Recognition of the copper chaperone CopZ by an antibody Fv

The target, CopZ from Actinomycetota: MADERVFTVHGMSCTGCADRIEGVLQRLEGVTRVNADHRSGVVRVRFNEQQVSENDLVERIESAGYQVTRPTPR

The starting Fv: VH: QVQLVQSGSELKKPGASVKVSCKASGYTFTKYHMNWVRQAPGQGLEWMGWIKISFGTPTYAQGFTGRFVFSLDTSVSTAYLQISSLKAEDTAVYYCARETISLGDEGDLVFQLDVWGQGTTVTVSS VL: DIQMTQSPSTLSASVGDRVTITCRASQSISNALAWYQQKPGKAPKLLIYKASTLQSGVPSRFSGSGSGTEFTLTISSLQPDDFATYYCQQAFSNRFTFGQGTKLEIK

Modelled complex:
Amino acid sequence: MADERVFTVHGMSCTGCADRIEGVLQRLEGVTRVNADHRSGVVRVRFNEQQVSENDLVERIESAGYQVTRPTPR
Amino acid sequence: QVQLVQSGSELKKPGASVKVSCKASGYTFTKYHMNWVRQAPGQGLEWMGWIKISFGTPTYAQGFTGRFVFSLDTSVSTAYLQISSLKAEDTAVYYCARETISLGDEGDLVFQLDVWGQGTTVTVSS
Amino acid sequence: DIQMTQSPSTLSASVGDRVTITCRASQSISNALAWYQQKPGKAPKLLIYKASTLQSGVPSRFSGSGSGTEFTLTISSLQPDDFATYYCQQAFSNRFTFGQGTKLEIK
């Protein structure tokens, strides 16, 4: 079962920062697709919620050195 | 004890294909991701990309998005690099390398390639 | 992609010398830098990760420093076994990159 979450990530000020966020998230089990846009600060993550939780995604982004505004449930 | 053993050297003609194997032992294969690195004769190291061992999508470096395919067989703890439509410029040593993640005191994520295969020489000549 | 530039390209030194190799990143990579040693005909070996953390089994004469865009690898007292090529690698982004290498030759 695939799901998608959209996060607002602060401190992502360059293309290399966006690529880092994509890299740390893609390495999590259950994450299948990541897109990070440094200009808007928006990070889109497609994942298997049976393997990884929203909290796991937030923790990984924070471990990469960025701050996250938690998404509103849809 | 932790070891990556690659398949033997290959001599190929232009237009052929090659499949390099990288067999892991001494650790839980599915807990670590695999990277591929190329080194042309007399040249430096060139990162080719990485693959999730547990069914993830491979990520290819720029310039390796066409004829290069990473794959896995977890039942035999083996990663593969396939190169199709071989060209003379594909002549190189190809390494597999195990990726590991470290956390610093400040929680920073850092990746490194801690264990390397011995390399597989692929020679493409007419 | 983040470019990594090493200097010098070739370095000649004597046993016992202190040598320093520099690596510059095209953007800040924080401390996400690794150093590798490669001897002729052999696979690279990880020496240092997180810019300054020594990999297990690596002699203490090797050290690393730096953060952001400027990094150094230092060998405090050069030994004959240290003849090799050294590569830095950024491990900050999803797409890793290596420096071009520094060949260390023993006089």

The site ran along a helical stretch of CopZ from G16 to R27, through a loop to the strand bearing T32, and included R60 and S63 on another helix. Antibody residues carry the prefix H: (heavy) or L: (light), target residues carry none, and numbering is sequential along each chain. All structures and binding effects were computed, not measured, and may be mistaken. Each variant was compared with its parent, the best design up to that point.

1. With E to D at position H:99, in CDR-H3, the antibody was predicted to grip the target far worse. The glutamate had packed against R27 and formed a salt bridge with it; the variant yielded no reliable complex. Aspartate keeps the charge but is one methylene shorter, so reach probably mattered.

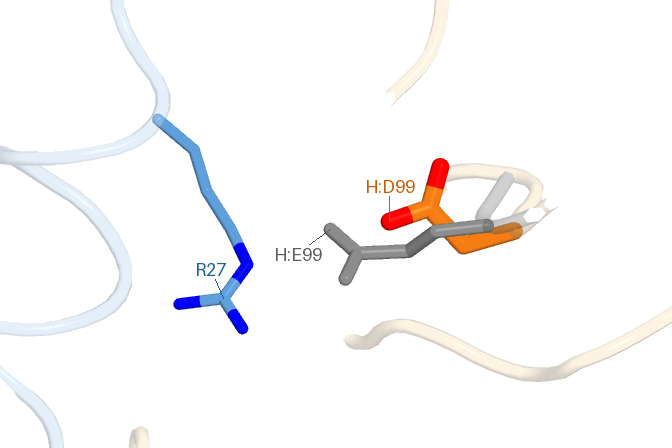
E to D at H:99 beside R27, overlaid on the parent's pose, with the old side chain gray, the new one orange and target residues blue. Here and below, any dashes link polar atoms that lie close in one sampled model; the description keeps to bonds found in a majority of the models.

2. In the variant with S to Q at position L:93, in CDR-L3, predicted recognition was much poorer than in the parent. The serine had lain against D19 and hydrogen-bonded to it. Glutamine, which left the binding geometry uncertain, may have been too long for so close a contact.

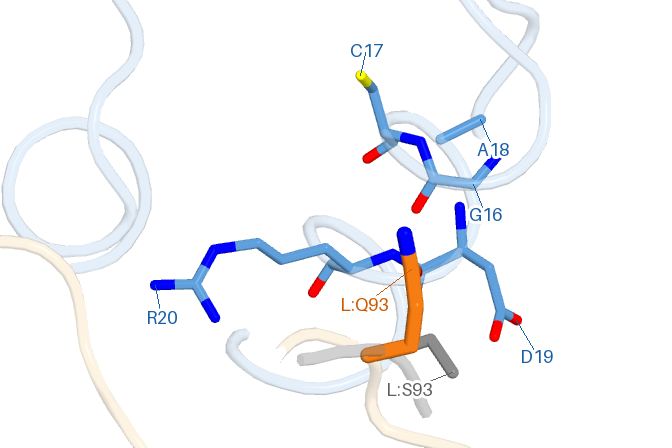
S to Q at L:93, overlaid on the parent's pose, near G16 to R20.

3. F to W at position L:92, in CDR-L3, rendered the antibody a more potent binder in the model. The backbone hydrogen bond and packing with R20 persisted, and the larger ring also reached G16 and C17, a plausible source of the gain. Around R27, H:I101 gained packing, H:E99 lost it, and H:H33 lost its contacts. This variant became the parent.

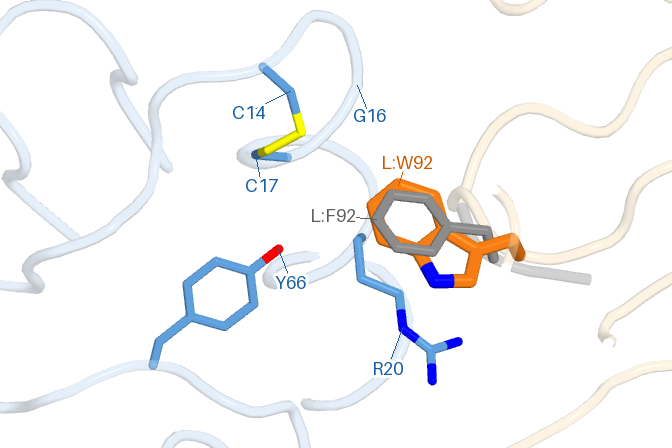
F to W at L:92, with G16, C17, R20 and Y66.

4. Between the parent and the variant with F to N at position H:55, in CDR-H2, the prediction favored neither. Phenylalanine had rested on T32, whereas asparagine only grazed V31. The ring appeared dispensable, but the parent was kept.

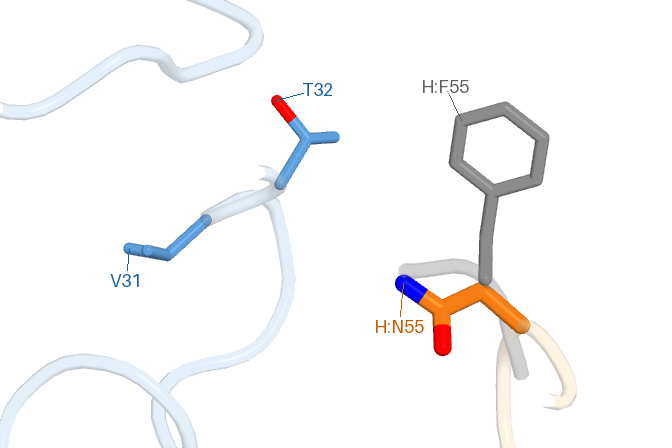
F to N at H:55, with V31 and T32.

5. For N to W at position L:94, in CDR-L3, the predicted change in binding was a large decrease. The asparagine had packed on D19 and G23 and hydrogen-bonded to Q26 and R27, while its backbone bonded to that of D19. No dependable pose emerged with tryptophan, whose bulk probably could not fit so near the helix or reproduce those bonds.

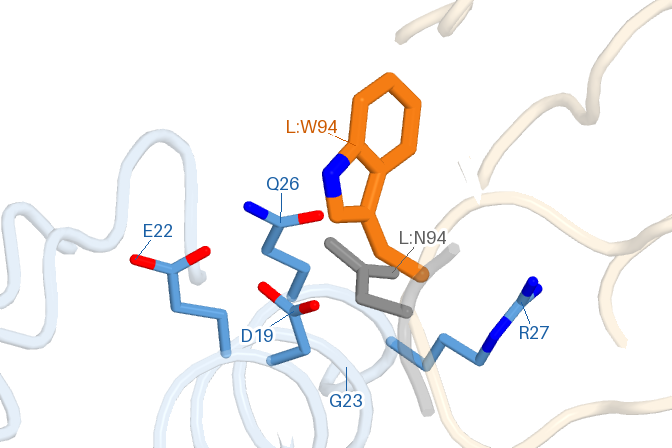
N to W at L:94, with D19, E22, G23, Q26 and R27.

6. In silico, F to E at position L:96, in CDR-L3, lowered affinity. The phenylalanine had only brushed R27, and glutamate formed a salt bridge with it, but H:I101 lost its packing on R27 and H:F55 its packing on T32. The new ion pair, with a few contacts gained elsewhere, may not have repaid these losses and the cost of desolvating a carboxylate.

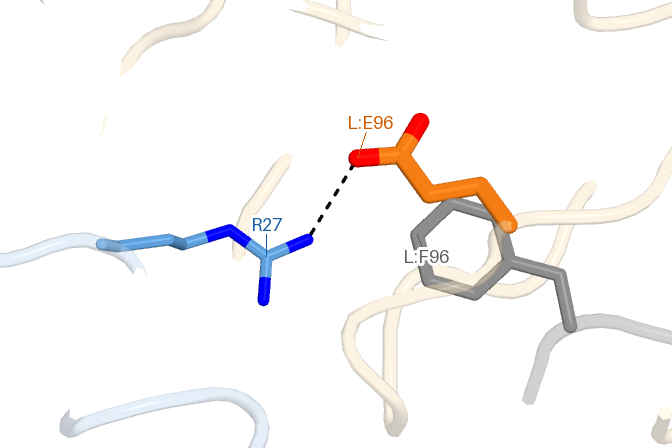
F to E at L:96, with R27.

7. With I to V at position H:101, in CDR-H3, the modelled grip on the target was weaker. Isoleucine had packed on R27; valine, one carbon smaller, held no lasting contact. H:H33 regained its contacts with R27, but the isoleucine's nonpolar reach was apparently worth more.

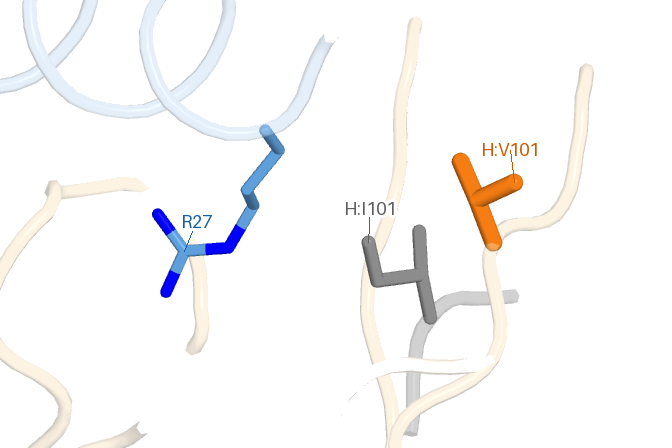
I to V at H:101, with R27.

8. In the variant with W to Q at position H:50, in CDR-H2, computed recognition fell far below the parent's. The indole had packed against both Q26 and R27, and without it the complex could not be placed with confidence. A flexible amide was probably a poor substitute for that broad, flat surface.

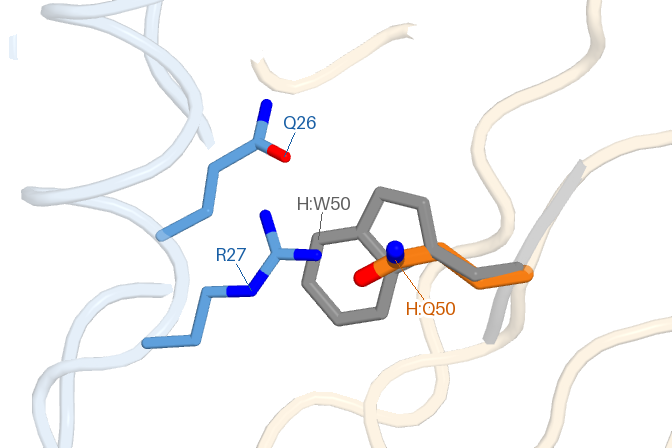
W to Q at H:50, overlaid on the parent's pose, with Q26 and R27.

9. S to N at position H:54, in CDR-H2, left predicted binding potency about the same. In this parent the serine had only marginal contact with E29, and asparagine made no consistent contact, so little seemed at stake. The parent was retained.

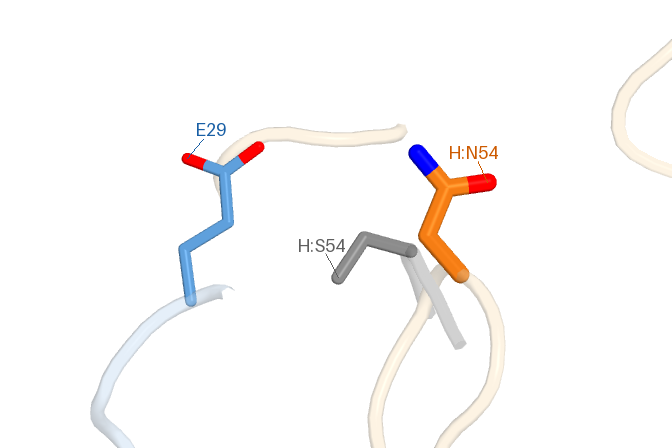
S to N at H:54, with E29.

10. Of the parent and the variant combining H to G at position H:33 (CDR-H1) with E to R at position H:106 (CDR-H3), the better predicted binder was the variant. The histidine had scarcely reached R27, and glycine made no stable contact; neither did either residue at H:106. L:S93 gained packing on D19, but the contacts did not explain the improvement, and neither substitution could be credited alone. Both were carried forward.

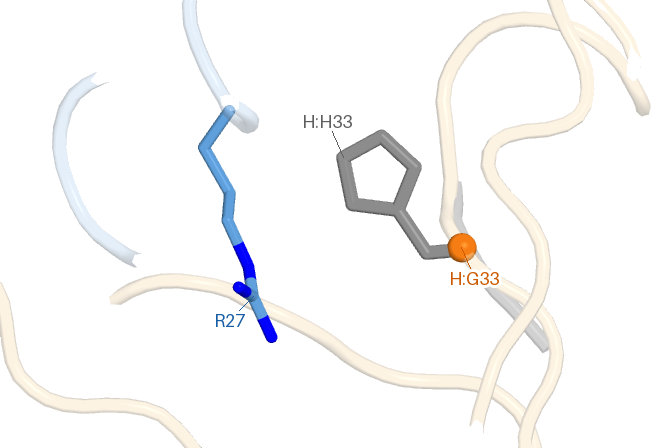
H to G at H:33, with R27.

11. For D to T at position H:108 (CDR-H3) together with N to D at position L:94, the computed effect on binding was a steep decrease. H:D108 had lain at the fringe of R20 and S63, while L:N94 had bonded to D19, Q26 and R27. The variant had no trustworthy pose. Aspartate at L:94 would remove a side-chain hydrogen-bond donor and put negative charge near D19, a plausible cause, although the two substitutions were not separated.

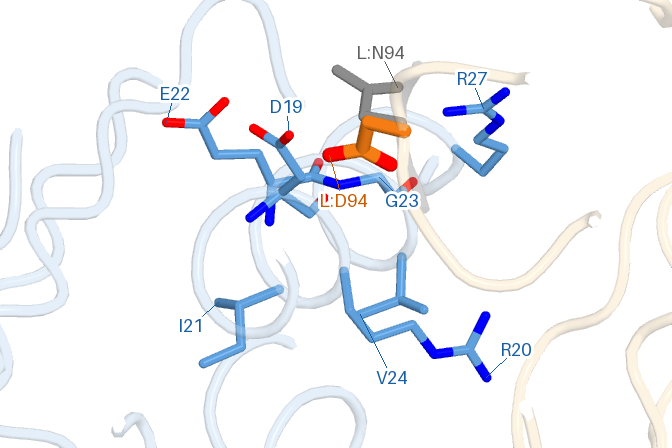
N to D at L:94, overlaid on the parent's pose, with D19 to V24 and R27.

12. In silico, F to N at position H:111, in CDR-H3, lowered affinity sharply. The ring had packed on V24 and R27, whereas asparagine barely reached R27. Backbone hydrogen bonds from H:L109 to R20 and between H:T57 and T32 also disappeared, suggesting that nonpolar cover over V24 helped to seat the wider interface.

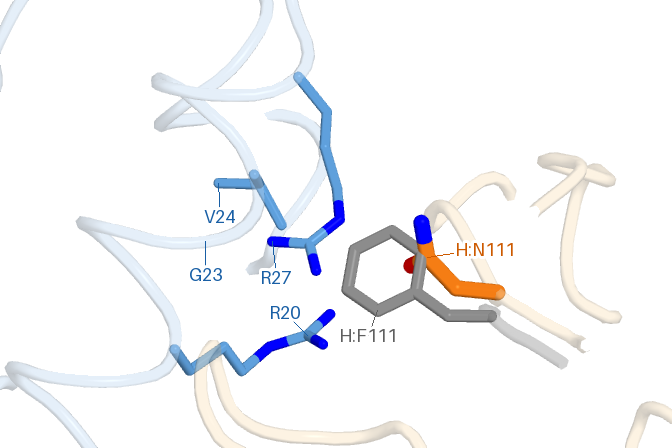
F to N at H:111, with R20, G23, V24 and R27.

13. With F to T at position H:55, the antibody was predicted to hold the target better. Phenylalanine had packed on G30 and T32; threonine kept only T32, and L:S93 lost its packing on D19. A compact, branched side chain may have suited the strand, retaining the contact that asparagine had lost, but the contacts alone did not account for the gain. This variant became the parent.

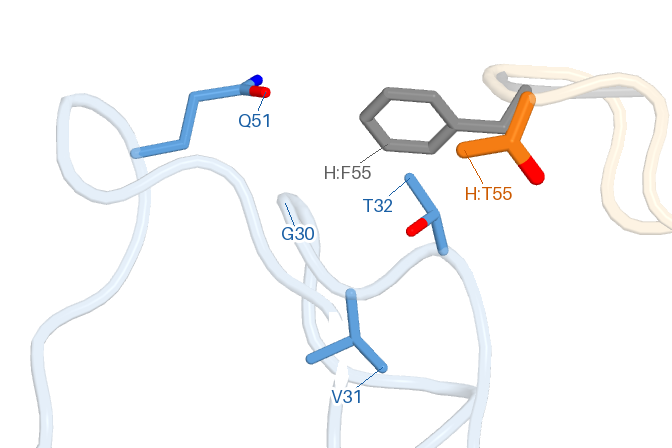
F to T at H:55, with G30, V31 and T32.

14. In the variant with L to I at position H:103, in CDR-H3, predicted recognition roughly equalled the parent's. Neither isomer stayed in contact with the target, consistent with a position outside the interface. The substitution was not adopted.

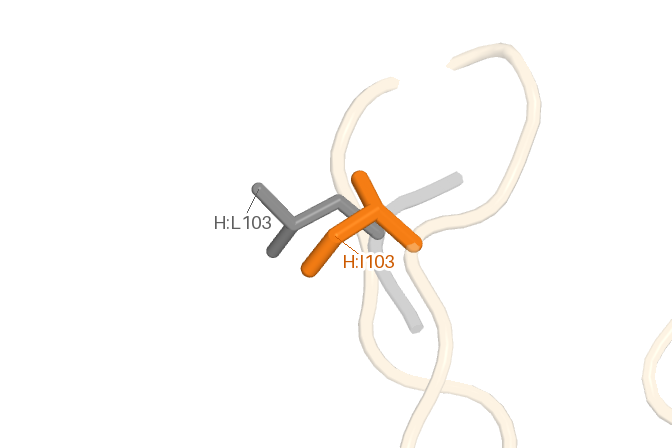
L to I at H:103, with no target residue near enough to be drawn.

15. F to Y at position H:111, combined with A to Y at position L:91 (CDR-L3), made the antibody a less potent binder in the model. Tyrosine at H:111 kept R27 but lost V24, and tyrosine at L:91 lost the alanine's faint contact with R20. The hydrogen bonds of H:L109 and H:T57 vanished, as they had with asparagine at H:111. Added polarity there may have been unfavorable, but either substitution could have been responsible.

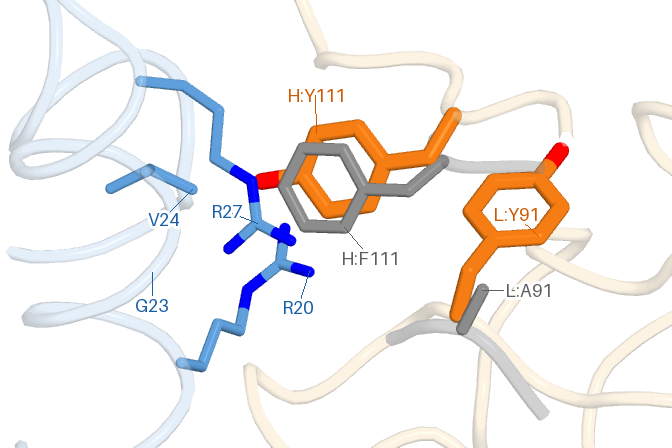
F to Y at H:111 and A to Y at L:91, with R20, G23, V24 and R27.

16. Of the parent and the variant with W to Q at position L:92, the parent was by far the better predicted binder. Tryptophan had packed on G16 and R20, with a backbone hydrogen bond to R20; glutamine gave no well-defined complex. The order of tryptophan, phenylalanine and glutamine suggested that this position rewarded aromatic surface.

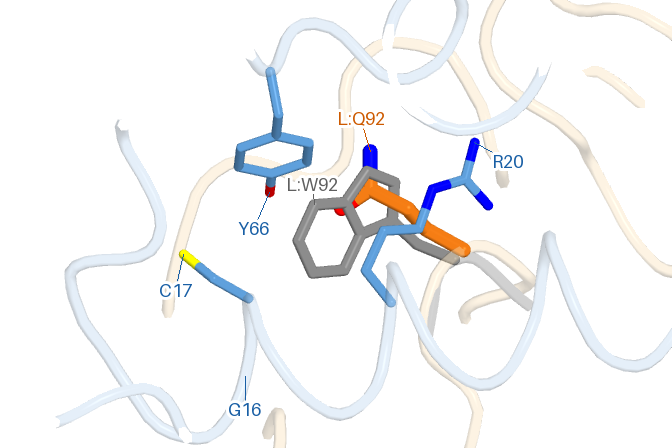
W to Q at L:92, overlaid on the parent's pose, with G16, C17, R20 and Y66.

The best design overall was the variant from paragraph 13, carrying L:W92, H:G33, H:R106 and H:T55. It was predicted to bind far better than the starting Fv, with moderate confidence in the modelled interface.

Its sequence: VH: QVQLVQSGSELKKPGASVKVSCKASGYTFTKYGMNWVRQAPGQGLEWMGWIKISTGTPTYAQGFTGRFVFSLDTSVSTAYLQISSLKAEDTAVYYCARETISLGDRGDLVFQLDVWGQGTTVTVSS VL: DIQMTQSPSTLSASVGDRVTITCRASQSISNALAWYQQKPGKAPKLLIYKASTLQSGVPSRFSGSGSGTEFTLTISSLQPDDFATYYCQQAWSNRFTFGQGTKLEIK

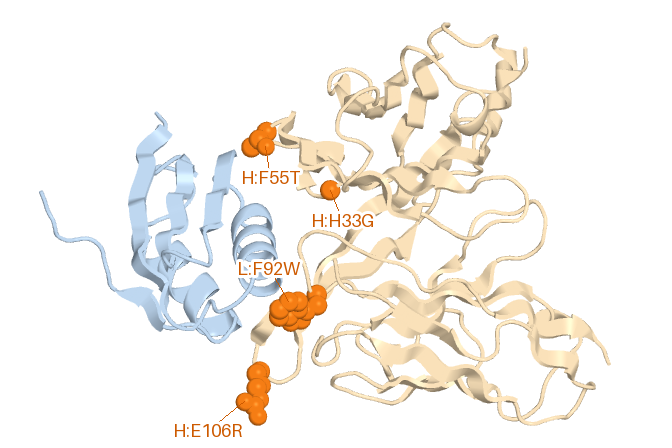
The final complex, with the target pale blue, the antibody pale orange and side chains that differ from the start as orange spheres.

The predictions favored a binder that enclosed R27, with a full-length glutamate at H:99 for the salt bridge and nonpolar packing from H:W50, H:I101 and H:F111, the last also covering V24. Along the same helix they favored a large aromatic at L:92 over G16 and R20, a small serine at L:93, and the neutral amide of L:N94 bonding to Q26 and R27. Threonine was preferred at H:55, against T32. H:K52, H:T57, H:L109 and L:R95 also made contacts but were never varied, while H:54 and H:103 tolerated the substitutions tried. The changes to avoid, by these predictions, were shortening the side chains that reached R27, replacing the aromatics at H:50, H:111 or L:92 with amides, crowding L:93 or L:94, and adding a carboxylate at L:96, even though it formed a salt bridge.